# A minibinder for a ModE-family regulator

## The target and its site

The target is a putative transcriptional regulator of the ModE family from Thermoproteaceae, possibly a single domain of it.

Target sequence: MSVSVRFRVWIEVGDRHVIGPGGYEILKAIDEVGSISGAARKLGMSYRFVWNYVDRMEKTLGVKLVDARKGGRGRGGAKLTPEGQALLKYYEEILEEMNQVASKWSQELTQRFRNLTSYDL

The site spans helices, strands and loops, and offers basic, aromatic and aliphatic side chains as well as several glycines. The binder is a helical protein of 70 residues.

Starting binder: MRSEAREELIELFRQAAENFNEDLEEEADRVERMSDEELKEFMKRNKPELRFLASDAPGPGDEFFYYLFN

Predicted starting complex, target first:
């Protein structure tokens, strides 16, 4: 028997959603592919959905996260701004720490659930 | 598709409108009006977006996604 602790992380400013697991995947795909349309295709999502999500994050934070003008200089691309890179990095750092906690408790509960399920009624 | 899928998708889109984008309220209205055949194709075509909406913020999460597609 193995036990797995799972979690989801999303970041809010006040009561307004900024980024969650899917938003992270979107920013990471834009960073890797170099375009919003390419990121959308990689993720199997529509261009409009991806664009609207990025726009929503930017409006909520009041900063630009993706610079489509830079990529558009001849190839129709996009690049994360320094703020977009920072947000991506912050989310990754949070995930790393949350993964460590989840791993610790997955191991701990694997041991403890053996005791729980070993005590028959 | 399960017979409850329409009502669950409507609720998903209404929650998503609160969390992400008010325009998603119009998607809830569209789902309400779809035939069963249109809804089945809509769900199949938009599975990545629906998973995203179910999981990206406070809401039903993966259990709802599994229920919706299984």
């Amino acid at each position: 028997m193995s036990v797995s602790v799972r979690f989801r992380v999303w970041i809010e400013v006040g009561d307004r959603h900024v980024i969650g697991p899917g938003g992270y995947e979107i920013l990471k795909a834009i960073d890797e592919v170099g375009s919003i349309s390419g990121a959308a295709r990689k993720l199997g999502m529509s261009y409009r959905f991806v664009w609207n999500y990025v726009d929503r994050m930017e409006k909520t934070l009041g900063v630009k996260l993706v610079d489509a003008r830079k990529g558009g200089r001849g190839r129709g691309g996009a690049k994360l701004t320094p703020e977009g890179q920072a947000l991506l990095k912050y989310y990754e750092e949070i995930l790393e720490e949350m993964n460590q906690v989840a791993s610790k408790w997955s191991q701990e509960l694997t041991q403890r659930f053996r005791n729980l399920t070993s005590y028959d009624l | 598709m399960r017979s409850e899928a329409r009502e669950e998708l409507i609720e998903l889109f209404r929650q998503a409108a609160e969390n992400f984008n008010e325009d998603l309220e119009e998607e809830a209205d569209r789902v309400e009006r779809m035939s069963d055949e249109e809804l089945k194709e809509f769900m199949k075509r938009n599975k990545p977006e629906l998973r995203f909406l179910a999981s990206d913020a406070p809401g039903p999460g993966d259990e709802f996604f599994y229920y919706l597609f299984n």

Every structure and outcome described here is computed rather than measured. Each mutant is built on the best design so far and compared with it. Replacements always refer to the binder.

## Binder helices 1 and 3 and the following loop

The starting design has no reliable modelled placement on the target, so its contacts cannot be assigned. The first mutant combines Phe20Ile in helix 1 with Pro60Met in the loop after helix 3. It underperforms in silico and is dropped. Its placement is also uncertain, leaving no contacts to explain the result.

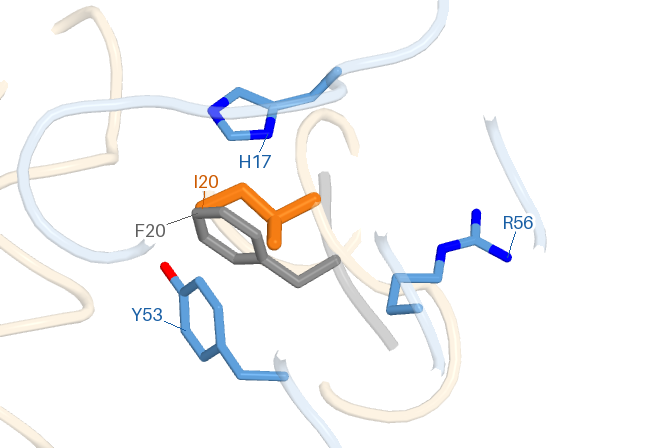
Phe20Ile near target His17, Tyr53 and Arg56, with the old side chain gray, the new one orange and target residues blue. These views use one predicted model apiece and draw its polar contacts as dashes; a bond that most other predictions lack is treated as absent in the text.

Phe52Leu and Asp56Ser remove an aromatic ring and a negative charge from helix 3. Predicted binding is weaker, and the pair is discarded. The model again settles on no position, so neither replacement can be blamed.

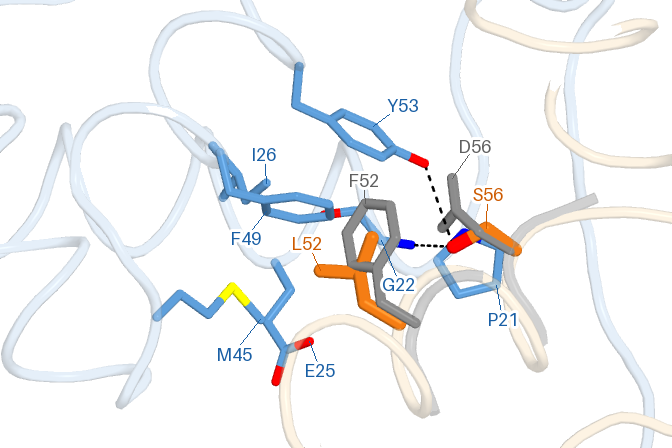
Phe52Leu and Asp56Ser near target Gly22, Met45, Phe49 and Tyr53.

Phe20Ile is next paired with Ser55Ala, which removes a hydroxyl from helix 3. The combination is predicted to be harmful and is not kept. With the complex still ill defined, the cause is unclear.

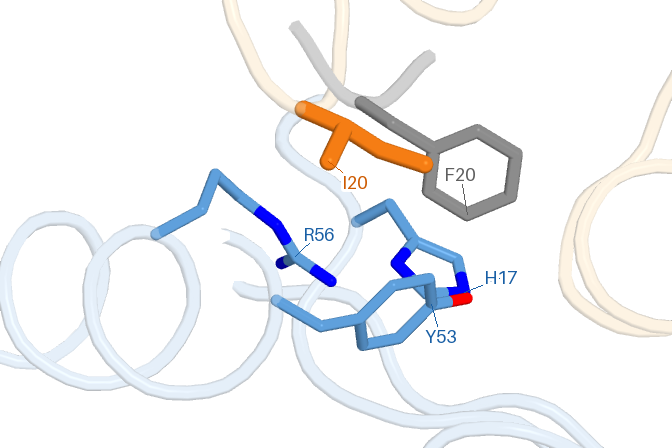
Phe20Ile beside target His17, Tyr53 and Arg56.

Pro48Tyr in helix 3 and Pro58Leu in the loop exchange rigid prolines for larger side chains. This mutant underperforms in silico, so the starting design stays. No dependable interface emerges to show why.

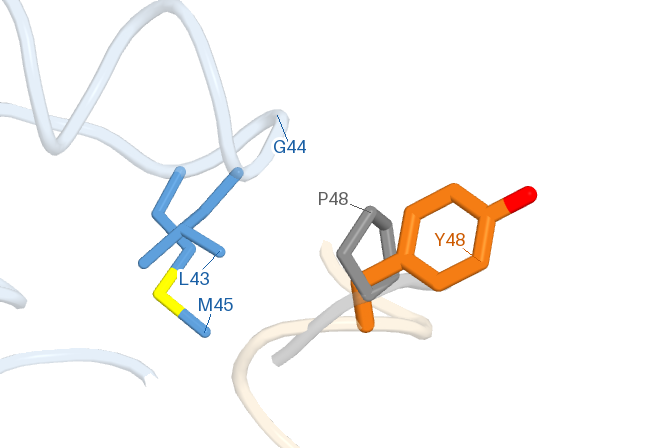
Pro48Tyr beside target Leu43, Gly44 and Met45.

Asn19Tyr adds a ring to helix 1, while Phe52Ala removes one from helix 3. The mutant is predicted to bind more tightly and becomes the best design so far. It has a defined placement, with Tyr19 against target His17. Ala52 lies against target Phe49 and Tyr53, and its backbone hydrogen-bonds to the latter. A methyl group may let helix 3 approach more closely than phenylalanine or leucine allows, although Tyr19 could also account for the gain.

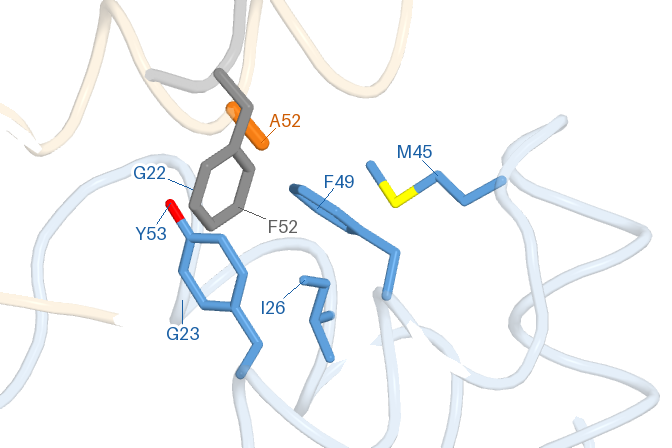
Phe52Ala among target Gly22, Met45, Phe49 and Tyr53.

## Around target Pro21, Phe49 and Tyr53

Glu49Gly and Ser55Tyr both alter helix 3. Glu49 rests on target Met45 and Phe49 and hydrogen-bonds to the backbone of target Ser46. Ser55 meets target Pro21, and its backbone bonds to target Arg8. Predicted binding is much weaker, and the mutant is rejected. The binder loses its defined placement, perhaps because glycine gives up the glutamate's contacts, or because tyrosine is too large to fit beside Pro21.

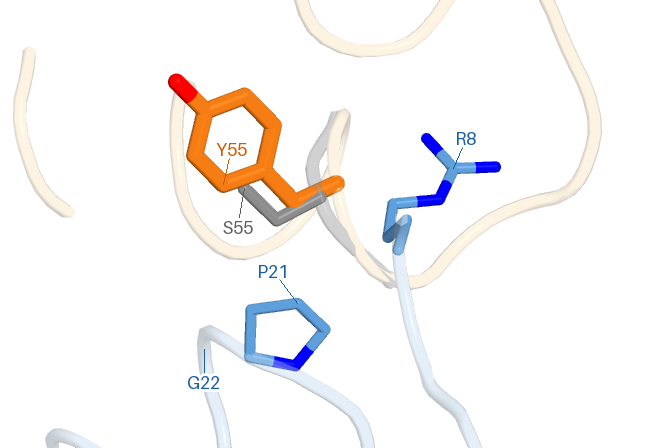
Ser55Tyr near target Arg8, Pro21 and Gly22.

Phe20Ile is now combined with Gly61Pro in the loop. Phe20 contacts target Tyr53 and Arg56, with a backbone hydrogen bond to the arginine, whereas Gly61 only grazes target Arg8. The pair outperforms in silico and is carried forward. Ile20 retains the Tyr53 contact and Pro61 leans on Arg8, although Ala52 loses its packing with Tyr53 and binder Asp56 loses a backbone bond to target His17. Isoleucine may fit more compactly, or proline may steady the loop. The earlier losses with Phe20Ile suggest that its effect depends on the rest of the binder.

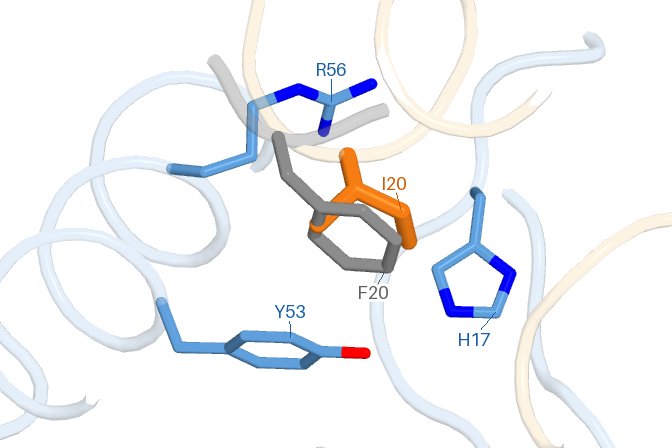
Phe20Ile with target His17, Tyr53 and Arg56.

Ala52Gly and Leu53Ala shorten neighbouring side chains. Both original residues touch target Phe49 and also engage target Tyr53, Ala52 through a backbone hydrogen bond and Leu53 through packing. The change is predicted to be very harmful and is abandoned. No reliable placement remains. Stripping nonpolar surface from this aromatic patch is a plausible cause, and glycine may also loosen the helix.

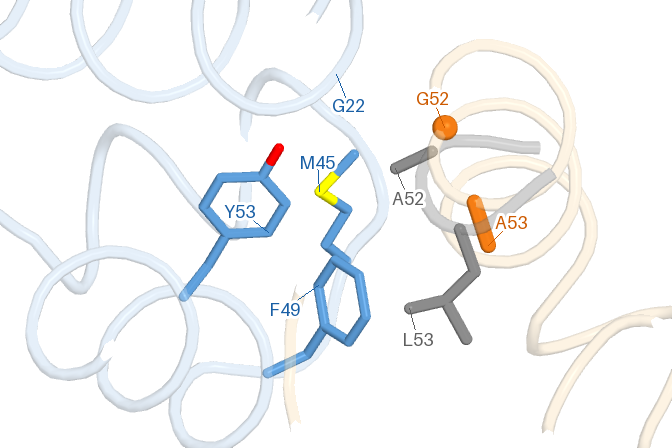
Ala52Gly and Leu53Ala facing target Gly22, Met45, Phe49 and Tyr53.

## The flanks at target His17 and Met45

The next mutant carries Tyr19Trp and Pro61Arg. Tyr19 lies on target His17 and bonds through its backbone to target Arg56, while Pro61 contacts target Arg8. Predicted binding is essentially unchanged, and the best design so far stands. Trp19 keeps the tyrosine's contacts and reaches target Tyr53, and Glu49 gains a hydrogen bond to target Ser46. Arg61 finds no lasting partner, so the gains and the loss may be small or may cancel.

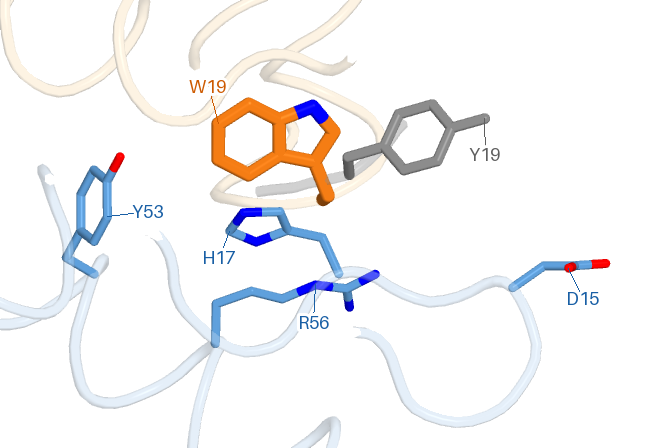
Tyr19Trp near target Asp15, His17, Tyr53 and Arg56.

Tyr19Trp is then paired with Glu18Asp, which shortens a side chain that has no persistent target contact. The pair is predicted to be harmless but offers no advantage and is not adopted. Asp18 remains free, Trp19 preserves the contacts with target His17 and Arg56, and Glu49 again gains a bond to target Ser46. Either aromatic ring appears acceptable at binder position 19.

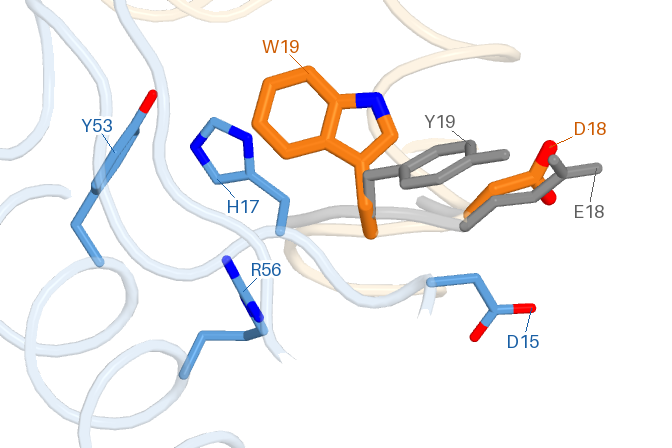
Glu18Asp and Tyr19Trp near target Asp15, His17, Tyr53 and Arg56.

Asp23Glu lengthens a helix 2 residue that brushes target Arg48. With it, Glu49Lys reverses the charge of the residue contacting target Met45, Ser46 and Phe49. The mutant is predicted to bind more weakly and is set aside. Glu23 forms a salt bridge with Arg48, but Lys49 keeps only the Phe49 contact, and Ala52 loses its packing on that ring. Lysine cannot accept a hydrogen bond from a backbone amide, and the new salt bridge probably fails to offset the losses.

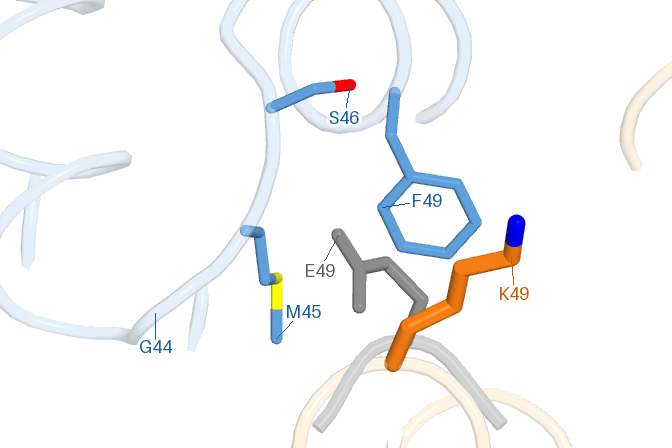
Glu49Lys beside target Gly44, Met45, Ser46 and Phe49.

Pro48Asn and Pro61Gly replace prolines that touch the target, the first at Gly44 and Met45 and the second at Arg8. The result is about level in silico, and neither is retained. Asn48 stays against Met45 and hydrogen-bonds to the backbone of target Leu43 and Gly44, while Gly61 only skims Arg8. Binder Asn21 gains contact with target Arg56, but Tyr19 and Ala52 lose backbone bonds to target Arg56 and Tyr53, respectively. Neither proline seems essential.

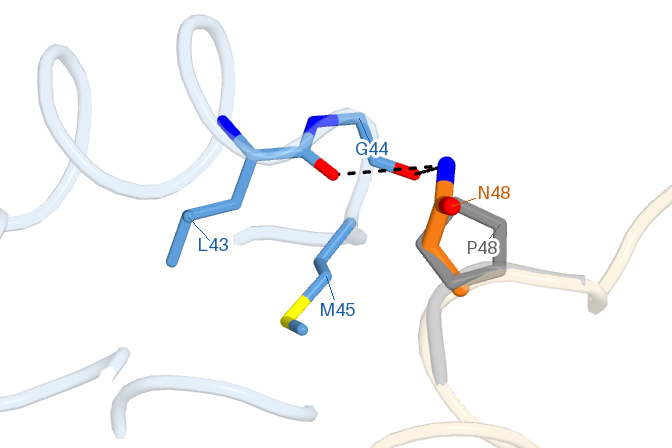
Pro48Asn beside target Leu43, Gly44 and Met45.

Glu18Asp, at a position without a regular partner, is combined with Glu49Asn at the Met45, Ser46 and Phe49 patch of the target. Predicted binding is weaker, so the mutant is dropped. Asn49 still touches Met45 and Phe49 but lacks the bond to the Ser46 backbone. Pro48 loses Met45, Ala52 shifts from Phe49 to target Tyr53, and Asn21 meets target Asn52. Because Glu18Asp was tolerated alongside Tyr19Trp, the shorter, uncharged residue at position 49 is the likelier cause.

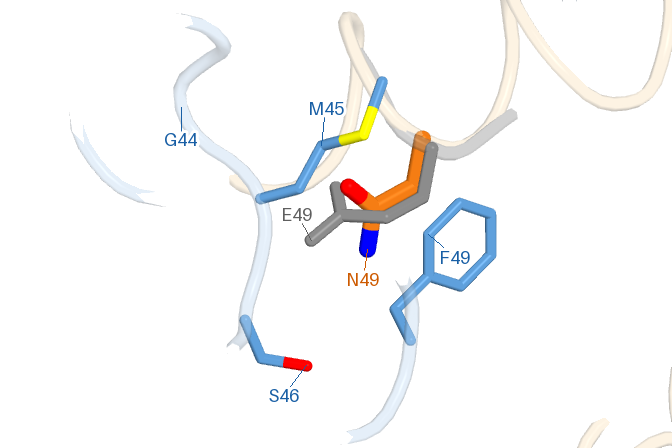
Glu49Asn beside target Gly44, Met45, Ser46 and Phe49.

## Target Arg8, Trp10 and the adjoining surface

Leu24Tyr, Ser55Ala, Pro60Met and Tyr66Asn are made together. Of the original residues, only Ser55 consistently contacts the target, at Arg8 and Pro21. The set is predicted to be helpful and becomes the best design so far. Ala55 keeps those contacts, and new backbone hydrogen bonds link binder Ala54 and Met60 to target Arg8, and binder Ala55 and Asp56 to target Trp10. Tyr24 grazes target Phe49 and Tyr53, Asn21 meets target Arg56, and Asn66 stays free. Tyr19 loses target His17 and Arg56, and Ala52 loses its packing on Phe49.

The added backbone bonds may explain the gain, but no single replacement can be credited. Ser55Ala and Pro60Met each appeared in underperforming mutants of the starting design, so context probably matters.

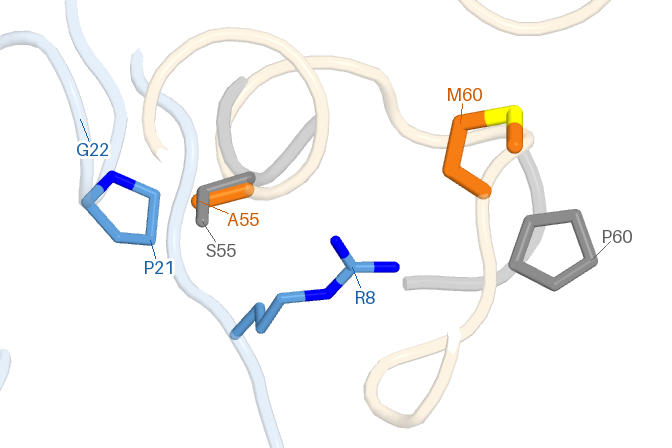
Ser55Ala and Pro60Met near target Arg8, Pro21 and Gly22.

Ile20Glu introduces a charge where isoleucine contacts target Tyr53 and bonds through its backbone to target Arg56. Ala52Phe restores a ring where alanine lightly touches target Gly22, Met45, Phe49 and Tyr53. The mutant underperforms badly in silico and is rejected. Its placement becomes uncertain. Crowding at position 52 would fit the earlier results, though glutamate may also be a poor partner for the Tyr53 ring.

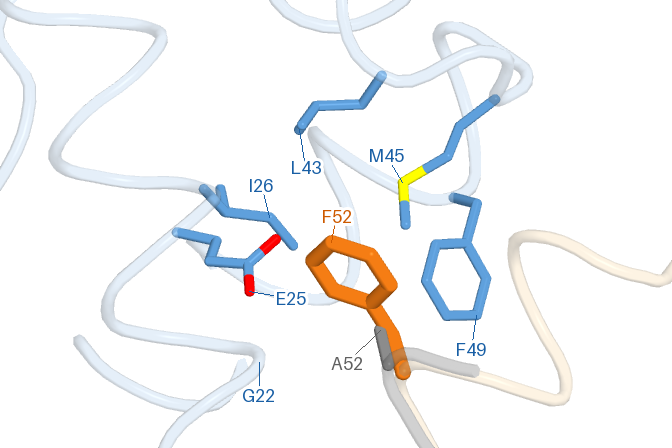
Ala52Phe among target Gly22, Glu25, Met45 and Phe49.

Asn21Gly, Met60Arg, Pro61Phe and Asp62Ala all fall in loops. Asn21 rests on target Arg56, Met60 bonds to target Arg8 through its backbone, Pro61 brushes Arg8, and Asp62 forms salt bridges with target Arg6 and Arg8. This mutant is predicted to bind far more weakly and is discarded. Gly21 scarcely reaches Arg56, and positions 60 to 62 disengage. The backbone bonds from Ala54 to Arg8 and from Ala55 and Asp56 to target Trp10 disappear, although Glu49 and Ala52 gain bonds to target Ser46 and Tyr53. Removing an acid and adding a base probably makes the loop a poor match for the target's arginines.

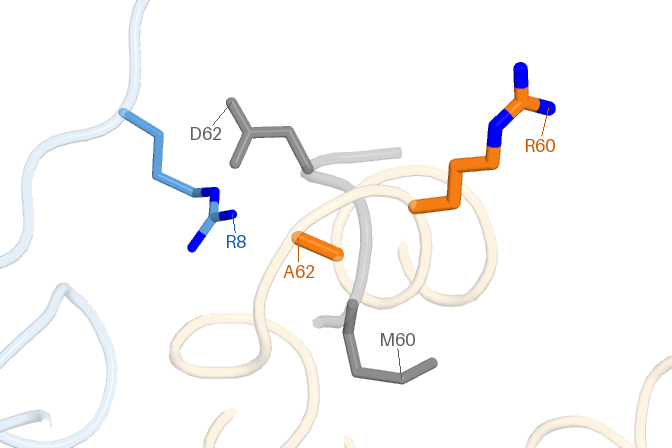
Met60Arg and Asp62Ala near target Arg8, with the old binder laid onto the new pose.

Glu49Phe and Ala55Arg place large side chains in helix 3. Glu49 contacts target Met45, Ser46 and Phe49, while Ala55 sits on target Pro21 and bonds through its backbone to target Arg8 and Trp10. Predicted binding is much weaker, and neither is kept. The model no longer places the binder reliably. Phenylalanine cannot supply the glutamate's hydrogen bond, and arginine may both crowd Pro21 and repel Arg8.

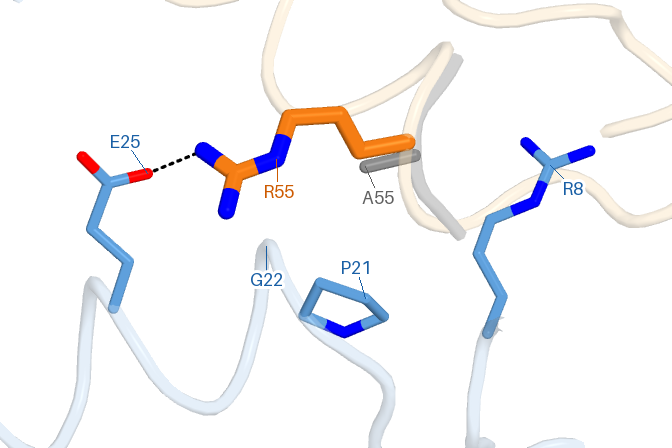
Ala55Arg near target Arg8, Pro21, Gly22 and Glu25.

Pro48Ala replaces the residue lying on target Gly44 and Met45, and Ala57Val enlarges a loop residue that skims target Arg8 and Trp10. The pair outperforms in silico and is adopted. Ala48 keeps only the Met45 contact, and Val57 still touches its neighbours lightly. Tyr19 gains hydrogen bonds to target Glu12 and His17 and packs against Glu12, while Ile20 loses its bond to target Arg56 and Leu53 loses target Phe49. The local contacts do not explain the gain, which may reflect a small repositioning of the binder.

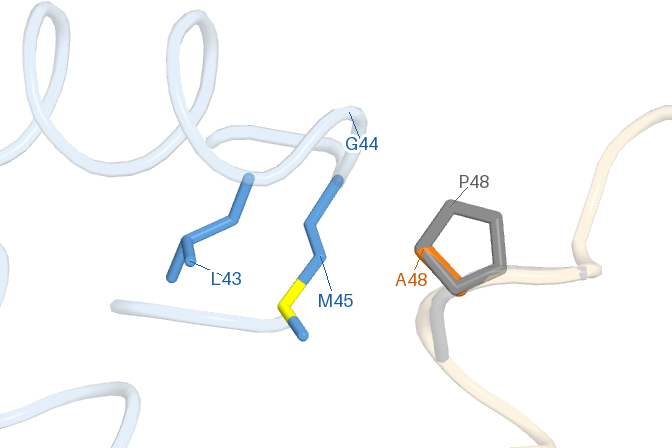
Pro48Ala beside target Leu43, Gly44 and Met45.

## The resulting complex

This last mutant is the best design overall, with a confidently modelled interface and predicted binding far stronger than at the start. It carries Asn19Tyr, Phe20Ile, Leu24Tyr, Pro48Ala, Phe52Ala, Ser55Ala, Ala57Val, Pro60Met, Gly61Pro and Tyr66Asn.

Final binder: MRSEAREELIELFRQAAEYINEDYEEEADRVERMSDEELKEFMKRNKAELRALAADVPGMPDEFFNYLFN

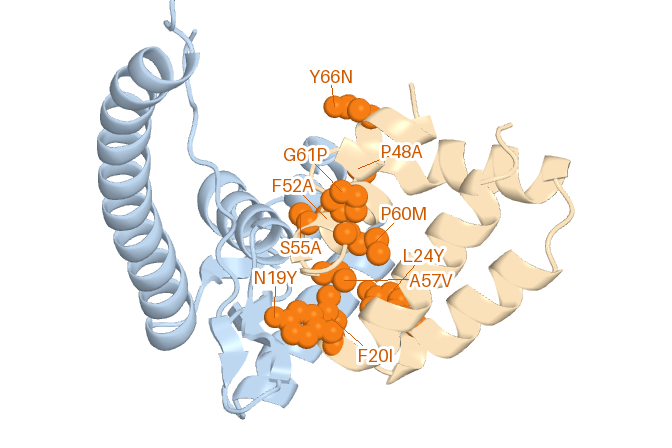
The whole final complex, with the target pale blue, the binder pale orange and side chains that differ from the start as orange spheres.

## What the target asks of a binder

The predictions favor a closely seated helix 3, with alanine at binder positions 52 and 55 and backbone hydrogen bonds from positions 54 to 56 and 60 to target Arg8 and Trp10. Binder Leu53 covers target Tyr53. Binder Asp56 hydrogen-bonds to that tyrosine and to the backbone of target Gly22 and Gly23, although its role is never tested alone.

They also favor glutamate at binder position 49, which combines packing on target Met45 and Phe49 with a bond to the Ser46 backbone. Acidic residues suit the target's arginines: binder Asp62 pairs with Arg6 and Arg8, Glu63 with Arg6, and Asp23 with Arg56. Near target His17, the favored arrangement is an aromatic residue at binder position 19 and isoleucine at 20. Binder positions 18, 48 and 61 appear more tolerant.

Since every mutant combines replacements, the cautions are inferences. The predictions argue against bulky side chains at binder positions 52 and 55, trimming 52 and 53 together, replacing Glu49, putting an acid at 20, and making the loop facing target Arg6 and Arg8 more positive.